Client: The target is a YuzF family protein from Bacillales, possibly just one domain of it: MYSQAPDSPMQVMLVEPYVYATLRSIIGKRVVIDTSRGPVNGMIRDVKPDHVVIQEYDSTFFVRISEIIWVMPES

The starting binder is a nanobody: QVQLVESGGGLVQAGGSLRLSCAASGSTSSINVMGWYRQAPGKQRDFLAVISSNGDTVYADSVKGRFTISRDNAKNTAYLQMNSLKVEDTAVYYCAAYDRDNLRAIYWGQGTQVTVSS

Folding the sequences together gives this model.
């Protein structure tokens, strides 16, 4: 039996195999992501197995999934 | 510019509870996430919990079920209720705030000491 847990927000470092699918499900949404190298704000444009592509205005950020501490979708 | 002031730390026996507060002041209208971290001597700063202005939360697994983060948006204040405290929870606890308009900024408080005695 499985539970219908909320997908967002989430702590990434504990469920890495599911993180990719969860991040793909919110492509097109704005997020705040904290990483070991600092926070990133923007819209998720794409998710690859090892990184997330975030766009904020003219800036594009490539965030390795292994460096993500937490992800908070914005409404 | 945002300033964060933590309070509520102190000495408590194992099994006890403490409630930490973090009041934000200054240019607070663009703060979208507030949170708590801790750092024990000789260790890296560890994530504990974050809360959005909508009330959505994320917890580190190490504290899930024992710690509860909450937020009063009118007061720009975040709270950390810590129950069932253990000696390993001894650390300096830091408040953090994340600013949407200052894309790469994390604001940090000065920290408040929590000491759990056996």
């Amino acid at each position: 039996m499985y539970s219908q847990a909320p997908d967002s927000p989430m702590q990434v470092m504990l469920v890495e195999p599911y993180v990719y699918a969860t991040l793909r499900s919110i492509i097109g949404k704005r997020v705040v992501i904290d990483t070991s190298r600092g926070p990133v704000n923007g819209m998720i444009r794409d998710v690859k197995p090892d990184h997330v592509v975030i766009q904020e205005y003219d800036s594009t950020f490539f965030v390795r999934i292994s460096e993500i501490i937490w992800v908070m979708p914005e409404s | 510019q945002v300033q964060l002031v933590e309070s509520g730390g102190g000495l408590v026996q194992a099994g006890g509870s403490l409630r930490l507060s973090c009041a934000a002041s200054g240019s607070t209208s663009s703060i979208n996430v507030m949170g708590w971290y801790r750092q024990a001597p000789g260790k890296q700063r560890d994530f504990l919990a974050v809360i959005s202005s909508n009330g959505d939360t994320v917890y580190a697994d190490s504290v899930k079920g024992r710690f509860t983060i909450s937020r009063d948006n009118a007061k720009n204040t975040a709270y950390l209720q810590m129950n069932s405290l253990k000696v390993e929870d001894t650390a300096v606890y830091y408040c953090a705030a994340y600013d949407r308009d200052n894309l790469r900024a994390i604001y940090w408080g000065q920290g408040t000491q929590v000491t759990v005695s056996s």

Where do they meet?

Consultant: On the target's strands around Asp34, Pro39, Asn41, Trp70 and Met72, and its Glu74–Ser75 tail. All three binder CDR loops take part. From the binder's framework, Tyr37 hydrogen-bonds to target Asp34 and Trp70, and Phe47 lies against Ile69 and Trp70. Numbering is sequential along each chain. None of these binders has been made or assayed, so every structure and binding effect is a prediction.

Client: Take the binder replacements Val50→Ser, Ser52→Leu, Asp99→Asn and Ile106→Val. The originals meet target Trp70, Met72, Asn41 (faintly) and Pro39, respectively. What does this set do to binding?

Consultant: It is predicted to weaken binding greatly. No reliable pose emerges. Losing nonpolar cover on Trp70 may contribute, but the four changes cannot be separated.

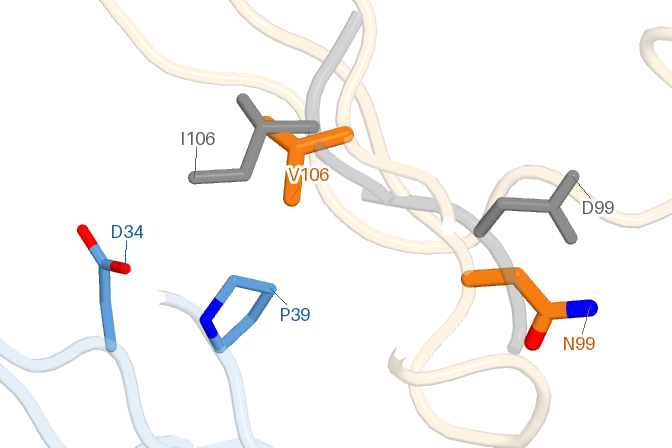
Ile106→Val and Asp99→Asn overlaid on the earlier pose near target Asp34 and Pro39, with old side chains gray, new ones orange and target residues blue. The close-ups each come from a single predicted structure, whose polar contacts are dashed; a bond that most other predictions lack is treated as absent in the text.

Client: Consider Asn32→Tyr, Val33→Ile, Asp101→Ser and Ala105→Tyr. Asn32 hydrogen-bonds to target Glu74, Val33 rests on Trp70, Asp101 has no steady partner, and Ala105 grazes Pro39. Does this variant weaken or strengthen the association?

Consultant: It strengthens the modelled association and becomes the baseline. Tyr32 lies against target Val32 and hydrogen-bonds to Asn41, while Ile33 reaches target Val32, Trp70 and Met72. Ser101 and Tyr105 make no lasting contact. Broader nonpolar packing by CDR1 is a plausible reason, though no replacement is isolated.

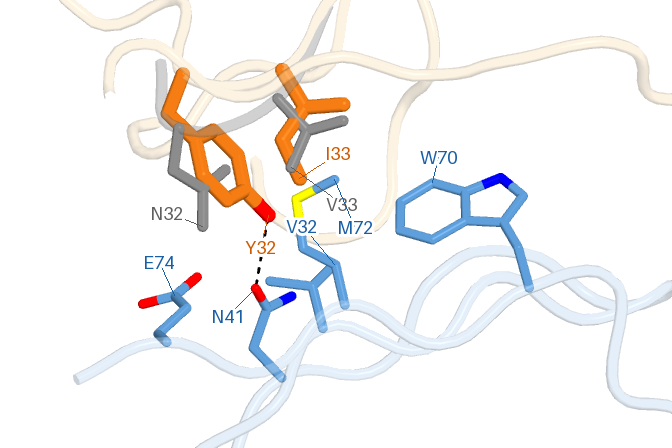
Val33→Ile and Asn32→Tyr with target Val32, Asn41, Trp70, Met72 and Glu74.

Client: In CDR3, Tyr98 hydrogen-bonds to target Asp34 and presses against it, Pro39 and Trp70. Should I expect Tyr98→Ile to boost binding?

Consultant: Yes, a boost is predicted, and this is the new baseline. Ile98 keeps only Trp70, but its neighbours adjust. Binder Tyr32 trades its Asn41 hydrogen bond for one to the target's Pro73 backbone, binder Val58 reaches Trp70, and Leu103 reaches target Val32. A smaller nonpolar side chain may let the whole face seat better.

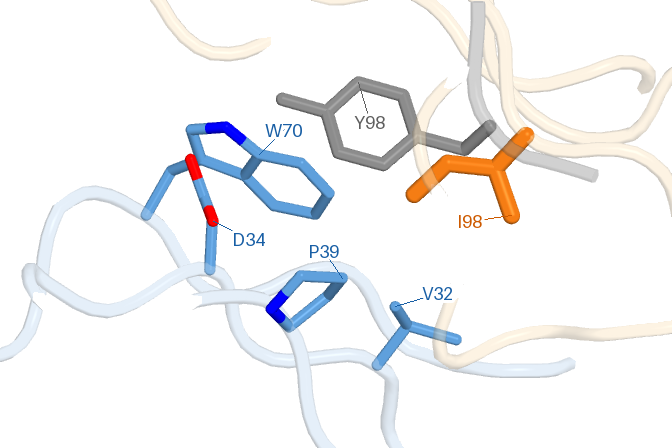
Tyr98→Ile with target Val32, Asp34, Pro39 and Trp70.

Client: With Ile98 resting on target Trp70, does Ile98→Glu enhance binding?

Consultant: No, predicted binding falls sharply, and the binder finds no dependable pose. A carboxylate is probably costly to bury beside Trp70, especially near the target's acidic Asp34.

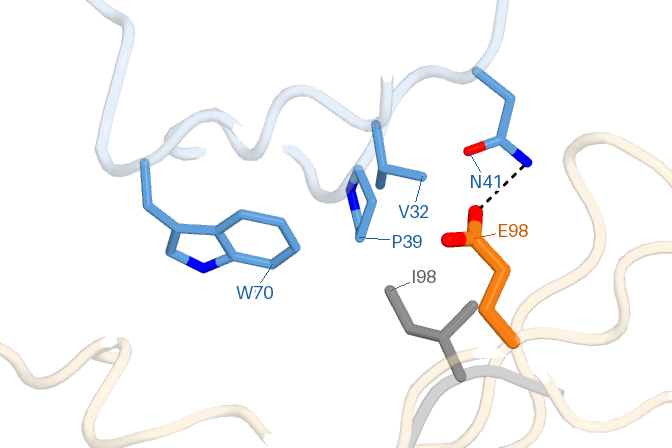
Ile98→Glu with target Val32, Pro39, Asn41 and Trp70.

Client: Arg104, also in CDR3, leans on target Phe61. Would you expect Arg104→Gln to destabilise the complex?

Consultant: Yes, the modelled complex is strongly destabilised. The binder shifts, and Gln104 lands on target Pro73 instead. Arginine's long chain and flat tip suit packing against an aromatic ring, which may help hold the original orientation.

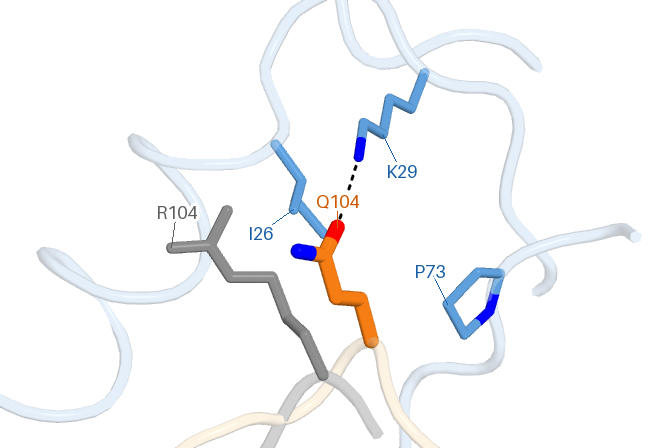
Arg104→Gln near target Ile26, Lys29 and Pro73, with the old binder overlaid on the new pose.

Client: Asn54 in CDR2 hydrogen-bonds to target Ser75. Does the binder bind better with Asn54→Met?

Consultant: No, about the same is predicted, so the baseline keeps Asn54. Met54 finds no steady partner. A hydrogen bond to the chain's last residue is probably worth little, since water can replace it.

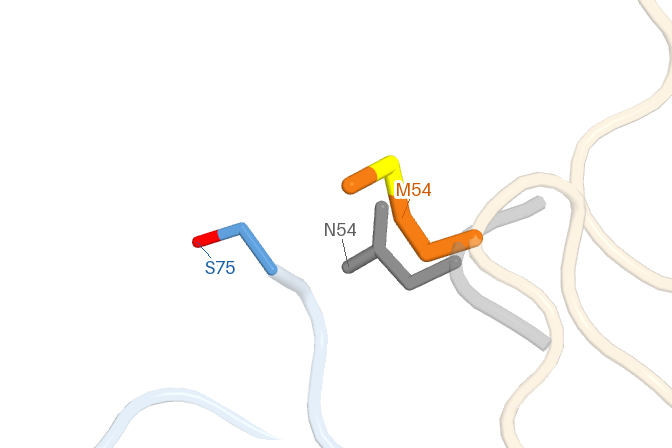
Asn54→Met beside target Ser75.

Client: Back at Ile98, which contacts target Trp70, what does Ile98→Leu do to binding?

Consultant: It strengthens predicted binding, and Leu98 joins the baseline. It keeps Trp70 and also reaches target Pro39. Leucine branches farther from the backbone, which seems to let it span both without tyrosine's bulk.

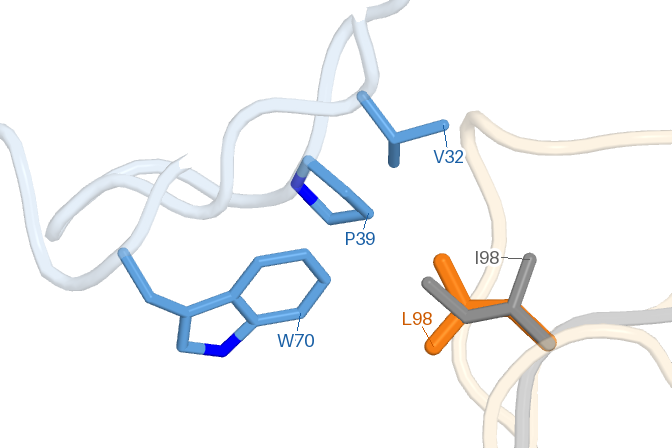
Ile98→Leu with target Val32, Pro39 and Trp70.

Client: Consider Ser52→Val, Asp56→Asn, Leu103→Phe and Tyr105→Asp. Ser52 sits against target Met72, Asp56 brushes Met72 and Pro73, Leu103 contacts target Val32, Asn41 and Glu74, and Tyr105 skims Pro39. Is the association weakened or strengthened?

Consultant: Greatly weakened in the prediction, with no convincing pose. Extra bulk at binder positions 52 and 103 could crowd the interface, but any of the four might contribute.

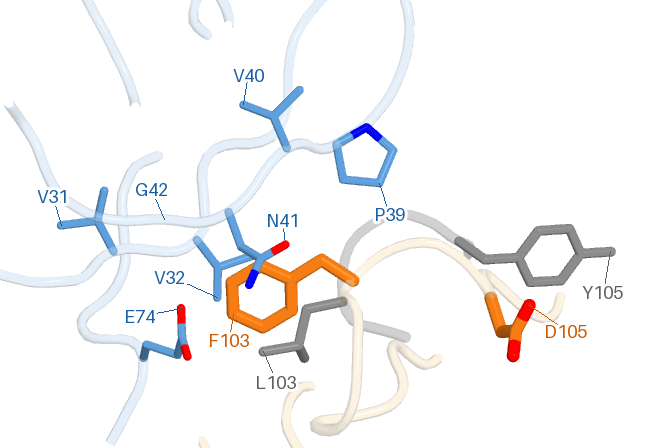
Leu103→Phe and Tyr105→Asp overlaid on the earlier pose near target Val32, Pro39, Asn41 and Glu74.

Client: Tyr32 now lies along target Pro73, Glu74 and Ser75, hydrogen-bonding to the Pro73 and Ser75 backbone. Ile33 covers target Val32, Trp70 and Met72, Ile51 grazes Met72, and Leu103 meets target Val32, Asn41 and Glu74. Should I expect a boost from Tyr32→Val, Ile33→Phe, Ile51→Leu and Leu103→Tyr?

Consultant: No, expect a large decline. Phe33 and Tyr103 keep the old partners, and Tyr103 adds a hydrogen bond to the target's Glu74 backbone. But the binder's Val32 and Leu51 hold nothing steadily, and its Ser52, Leu98 and Arg104 lose target Met72, Pro39 and Val40, respectively. Releasing the tail and wedging in two rings could both matter.

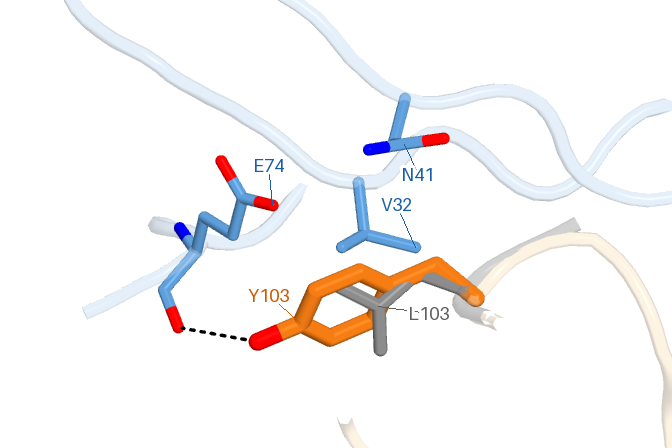
Leu103→Tyr with target Val32, Asn41 and Glu74.

Client: Ser52 sits against target Met72. Does Ser52→Gly alone enhance binding?

Consultant: No, it reduces computed binding. Gly52 hardly reaches Met72, and binder Tyr32 stops packing against target Pro73. Even serine's small side chain seems to fill useful space, and glycine may also loosen the loop.

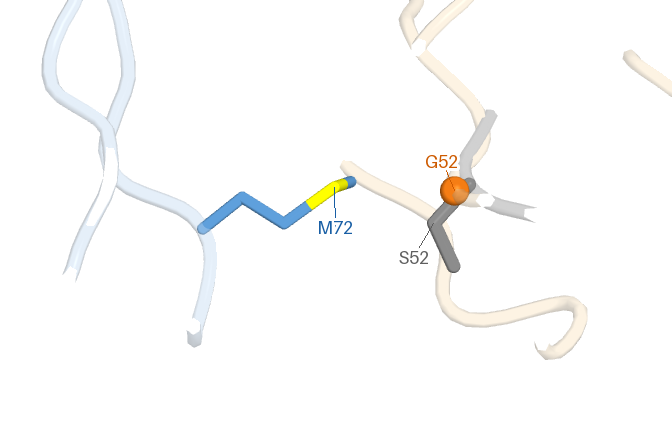
Ser52→Gly beside target Met72.

Client: Would Tyr32→Asn, Thr57→Ala, Tyr105→Pro and Ile106→Gly destabilise the complex? Tyr32 holds the target's Pro73–Ser75 stretch, Thr57 brushes Met72, Tyr105 skims Pro39, and Ile106 rests on Pro39.

Consultant: Yes, severe destabilisation is predicted, and no trustworthy pose remains. Asparagine lacks tyrosine's reach, and adjacent proline and glycine could reshape CDR3, though their shares are unknown.

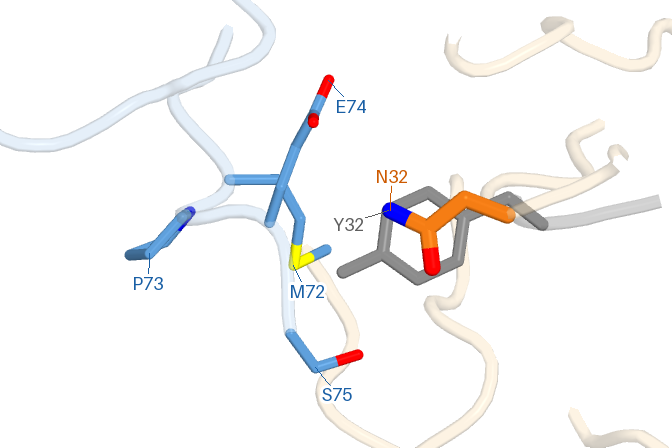
Tyr32→Asn with target Met72, Pro73, Glu74 and Ser75.

Client: Does the binder do better with Tyr32→Phe, Ile33→Arg, Leu98→Phe and Leu103→Ile? Tyr32 holds the target's tail, Ile33 covers its Val32, Trp70 and Met72, Leu98 spans Pro39 and Trp70, and Leu103 meets its Val32, Asn41 and Glu74.

Consultant: No, far worse in the model, with no settled pose. Arg33 would bring charge into a nonpolar patch, and Phe32 lacks a hydroxyl for hydrogen bonding. Those are suspects only, since four residues change together.

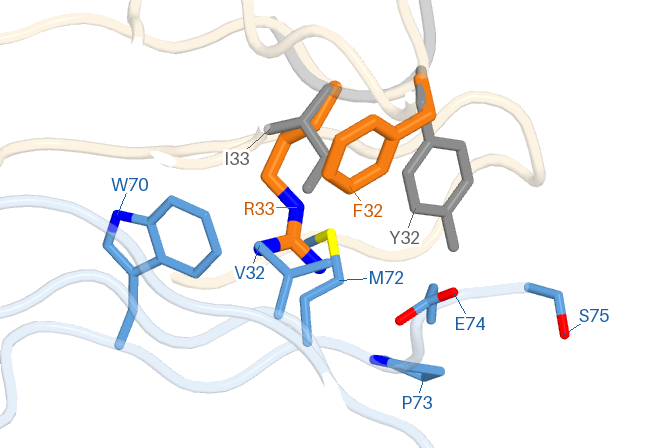
Ile33→Arg and Tyr32→Phe overlaid on the earlier pose near target Val32, Trp70, Met72 and Pro73–Ser75.

Client: Leu103 lies against target Val32, Asn41 and Glu74. What does Leu103→Glu do by itself?

Consultant: It weakens predicted binding greatly. Glu103 keeps only Asn41 and comes close to the target's Glu56. Binder Tyr32 gains target Val32 but lets go of Pro73 and Glu74. Repulsion between like charges and lost nonpolar packing are the likely causes.

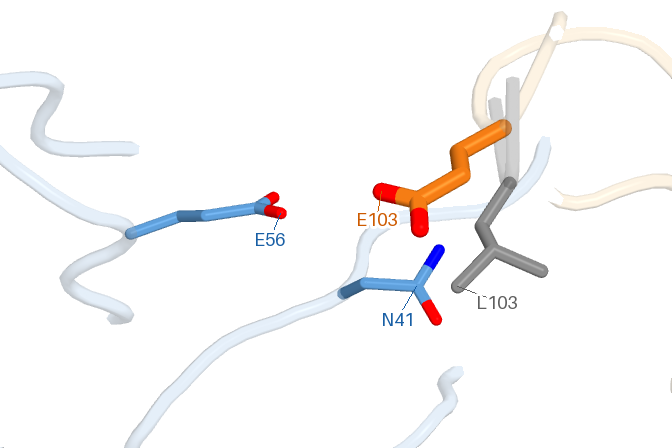
Leu103→Glu near target Asn41 and Glu56, with the old binder overlaid on the new pose.

Client: Take Ile33→Val, Val50→Asn, Ile51→Phe and Arg104→Ser. Ile33 and Val50 both contact target Trp70 and Met72, and Ile33 also the target's Val32. Ile51 grazes Met72, and Arg104 now lies across Pro39, Val40 and Phe61. Do they weaken or strengthen the association?

Consultant: They weaken the computed association greatly, leaving no credible pose. Three packing side chains become shorter or more polar, which plausibly strips cover from two patches, but none can be singled out.

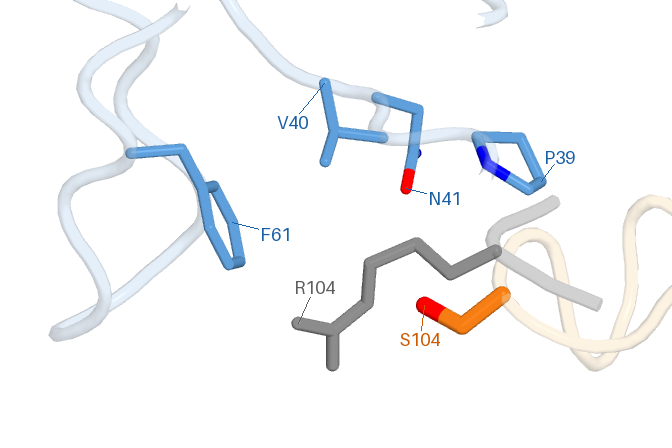
Arg104→Ser overlaid on the earlier pose near target Pro39, Val40, Asn41 and Phe61.

Client: Should I expect a boost from Ile33→Leu, where isoleucine covers target Val32, Trp70 and Met72?

Consultant: No, expect a steep decline. Leu33 keeps target Val32 and Trp70 but loses Met72. Binder Val58 picks up Met72, yet Ser52 loses it, Leu98 loses Trp70, and Arg104 loses Val40. The two side chains are equal in size, so isoleucine's branching near the backbone probably matters to the fit.

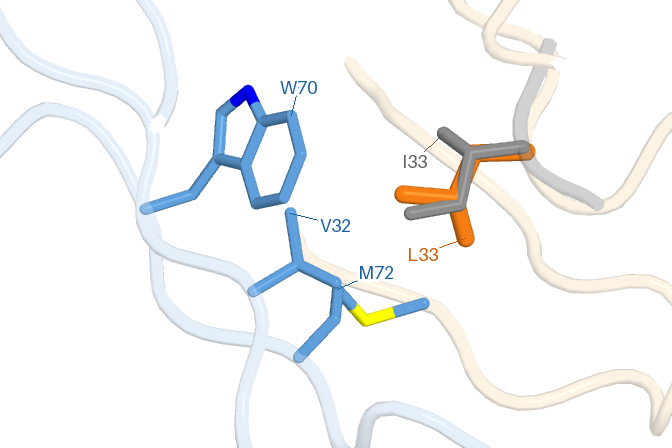
Ile33→Leu with target Val32, Trp70 and Met72.

Client: Arg104 lies across target Pro39, Val40 and Phe61. Does Arg104→Asp enhance binding?

Consultant: No, it reduces predicted binding. Asp104 only brushes target Pro39, Val40 and Asn41, and misses Phe61. Lost reach fits both this and the glutamine result. Charge alone fits poorly, since neutral glutamine costs its baseline more, a difference the contacts don't fully explain.

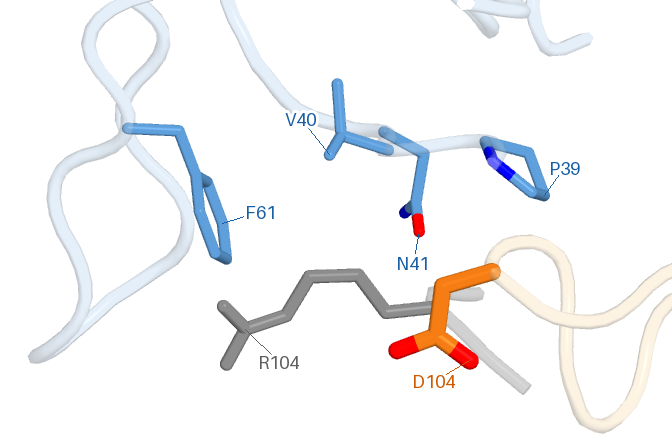
Arg104→Asp with target Pro39, Val40, Asn41 and Phe61.

Client: Would you expect Tyr32→Ala, Ile51→Thr, Leu98→Gln and Arg104→Gln to destabilise the complex? Tyr32 holds the target's tail, Ile51 grazes Met72, Leu98 spans Pro39 and Trp70, and Arg104 covers Pro39, Val40 and Phe61.

Consultant: Yes, heavy destabilisation is expected, with no reliable pose. Arg104→Gln is already damaging alone, and trimming Tyr32 and making position 98 polar may add to that.

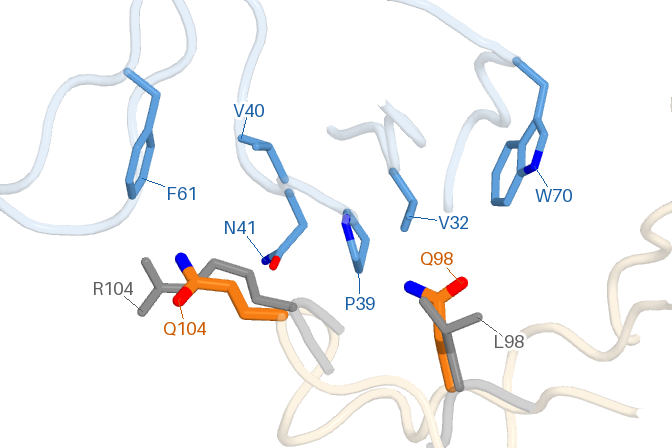
Arg104→Gln and Leu98→Gln with target Val32, Pro39, Val40, Asn41, Phe61 and Trp70.

Client: Which design is best overall?

Consultant: The baseline carrying Asn32→Tyr, Val33→Ile, Tyr98→Leu, Asp101→Ser and Ala105→Tyr. It is predicted to bind far better than the start, with a confidently modelled interface.

Its sequence is: QVQLVESGGGLVQAGGSLRLSCAASGSTSSIYIMGWYRQAPGKQRDFLAVISSNGDTVYADSVKGRFTISRDNAKNTAYLQMNSLKVEDTAVYYCAALDRSNLRYIYWGQGTQVTVSS

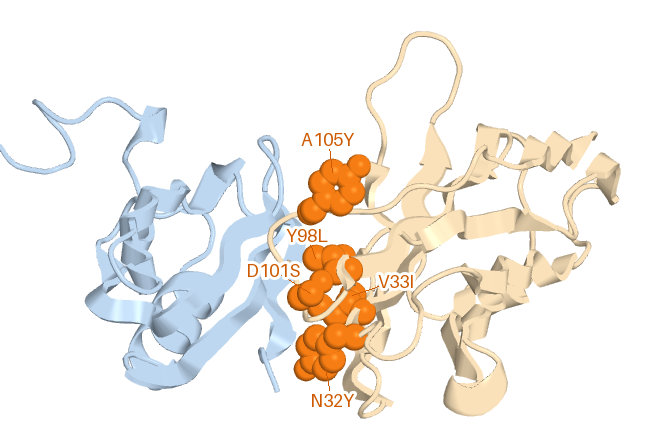
The whole final complex, with the target pale blue, the binder pale orange and side chains that differ from the start as orange spheres.

Client: So what does this target want from a binder?

Consultant: The predictions favor closely fitted nonpolar cover of target Val32, Pro39, Trp70 and Met72. On the binder, that means isoleucine rather than leucine at 33, leucine ahead of isoleucine and tyrosine at 98, and leucine at 103. They also favor long Arg104 across target Pro39, Val40 and Phe61, and small Ser52 against Met72.

Binder Tyr37, Phe47, Val50 and Val58 surround target Trp70, and Ile106 rests on Pro39. Binder Tyr32 and Arg100 hydrogen-bond to the backbone of the target's Pro73–Ser75 stretch. None of these is varied alone, so their individual worth is less certain, while Asn54's hydrogen bond appears dispensable.

The predictions argue against glutamate at binder positions 98 and 103, near target Asp34 and Glu56, against shortening Arg104, and against glycine at 52. Even a swap between isoleucine and leucine needs judging position by position.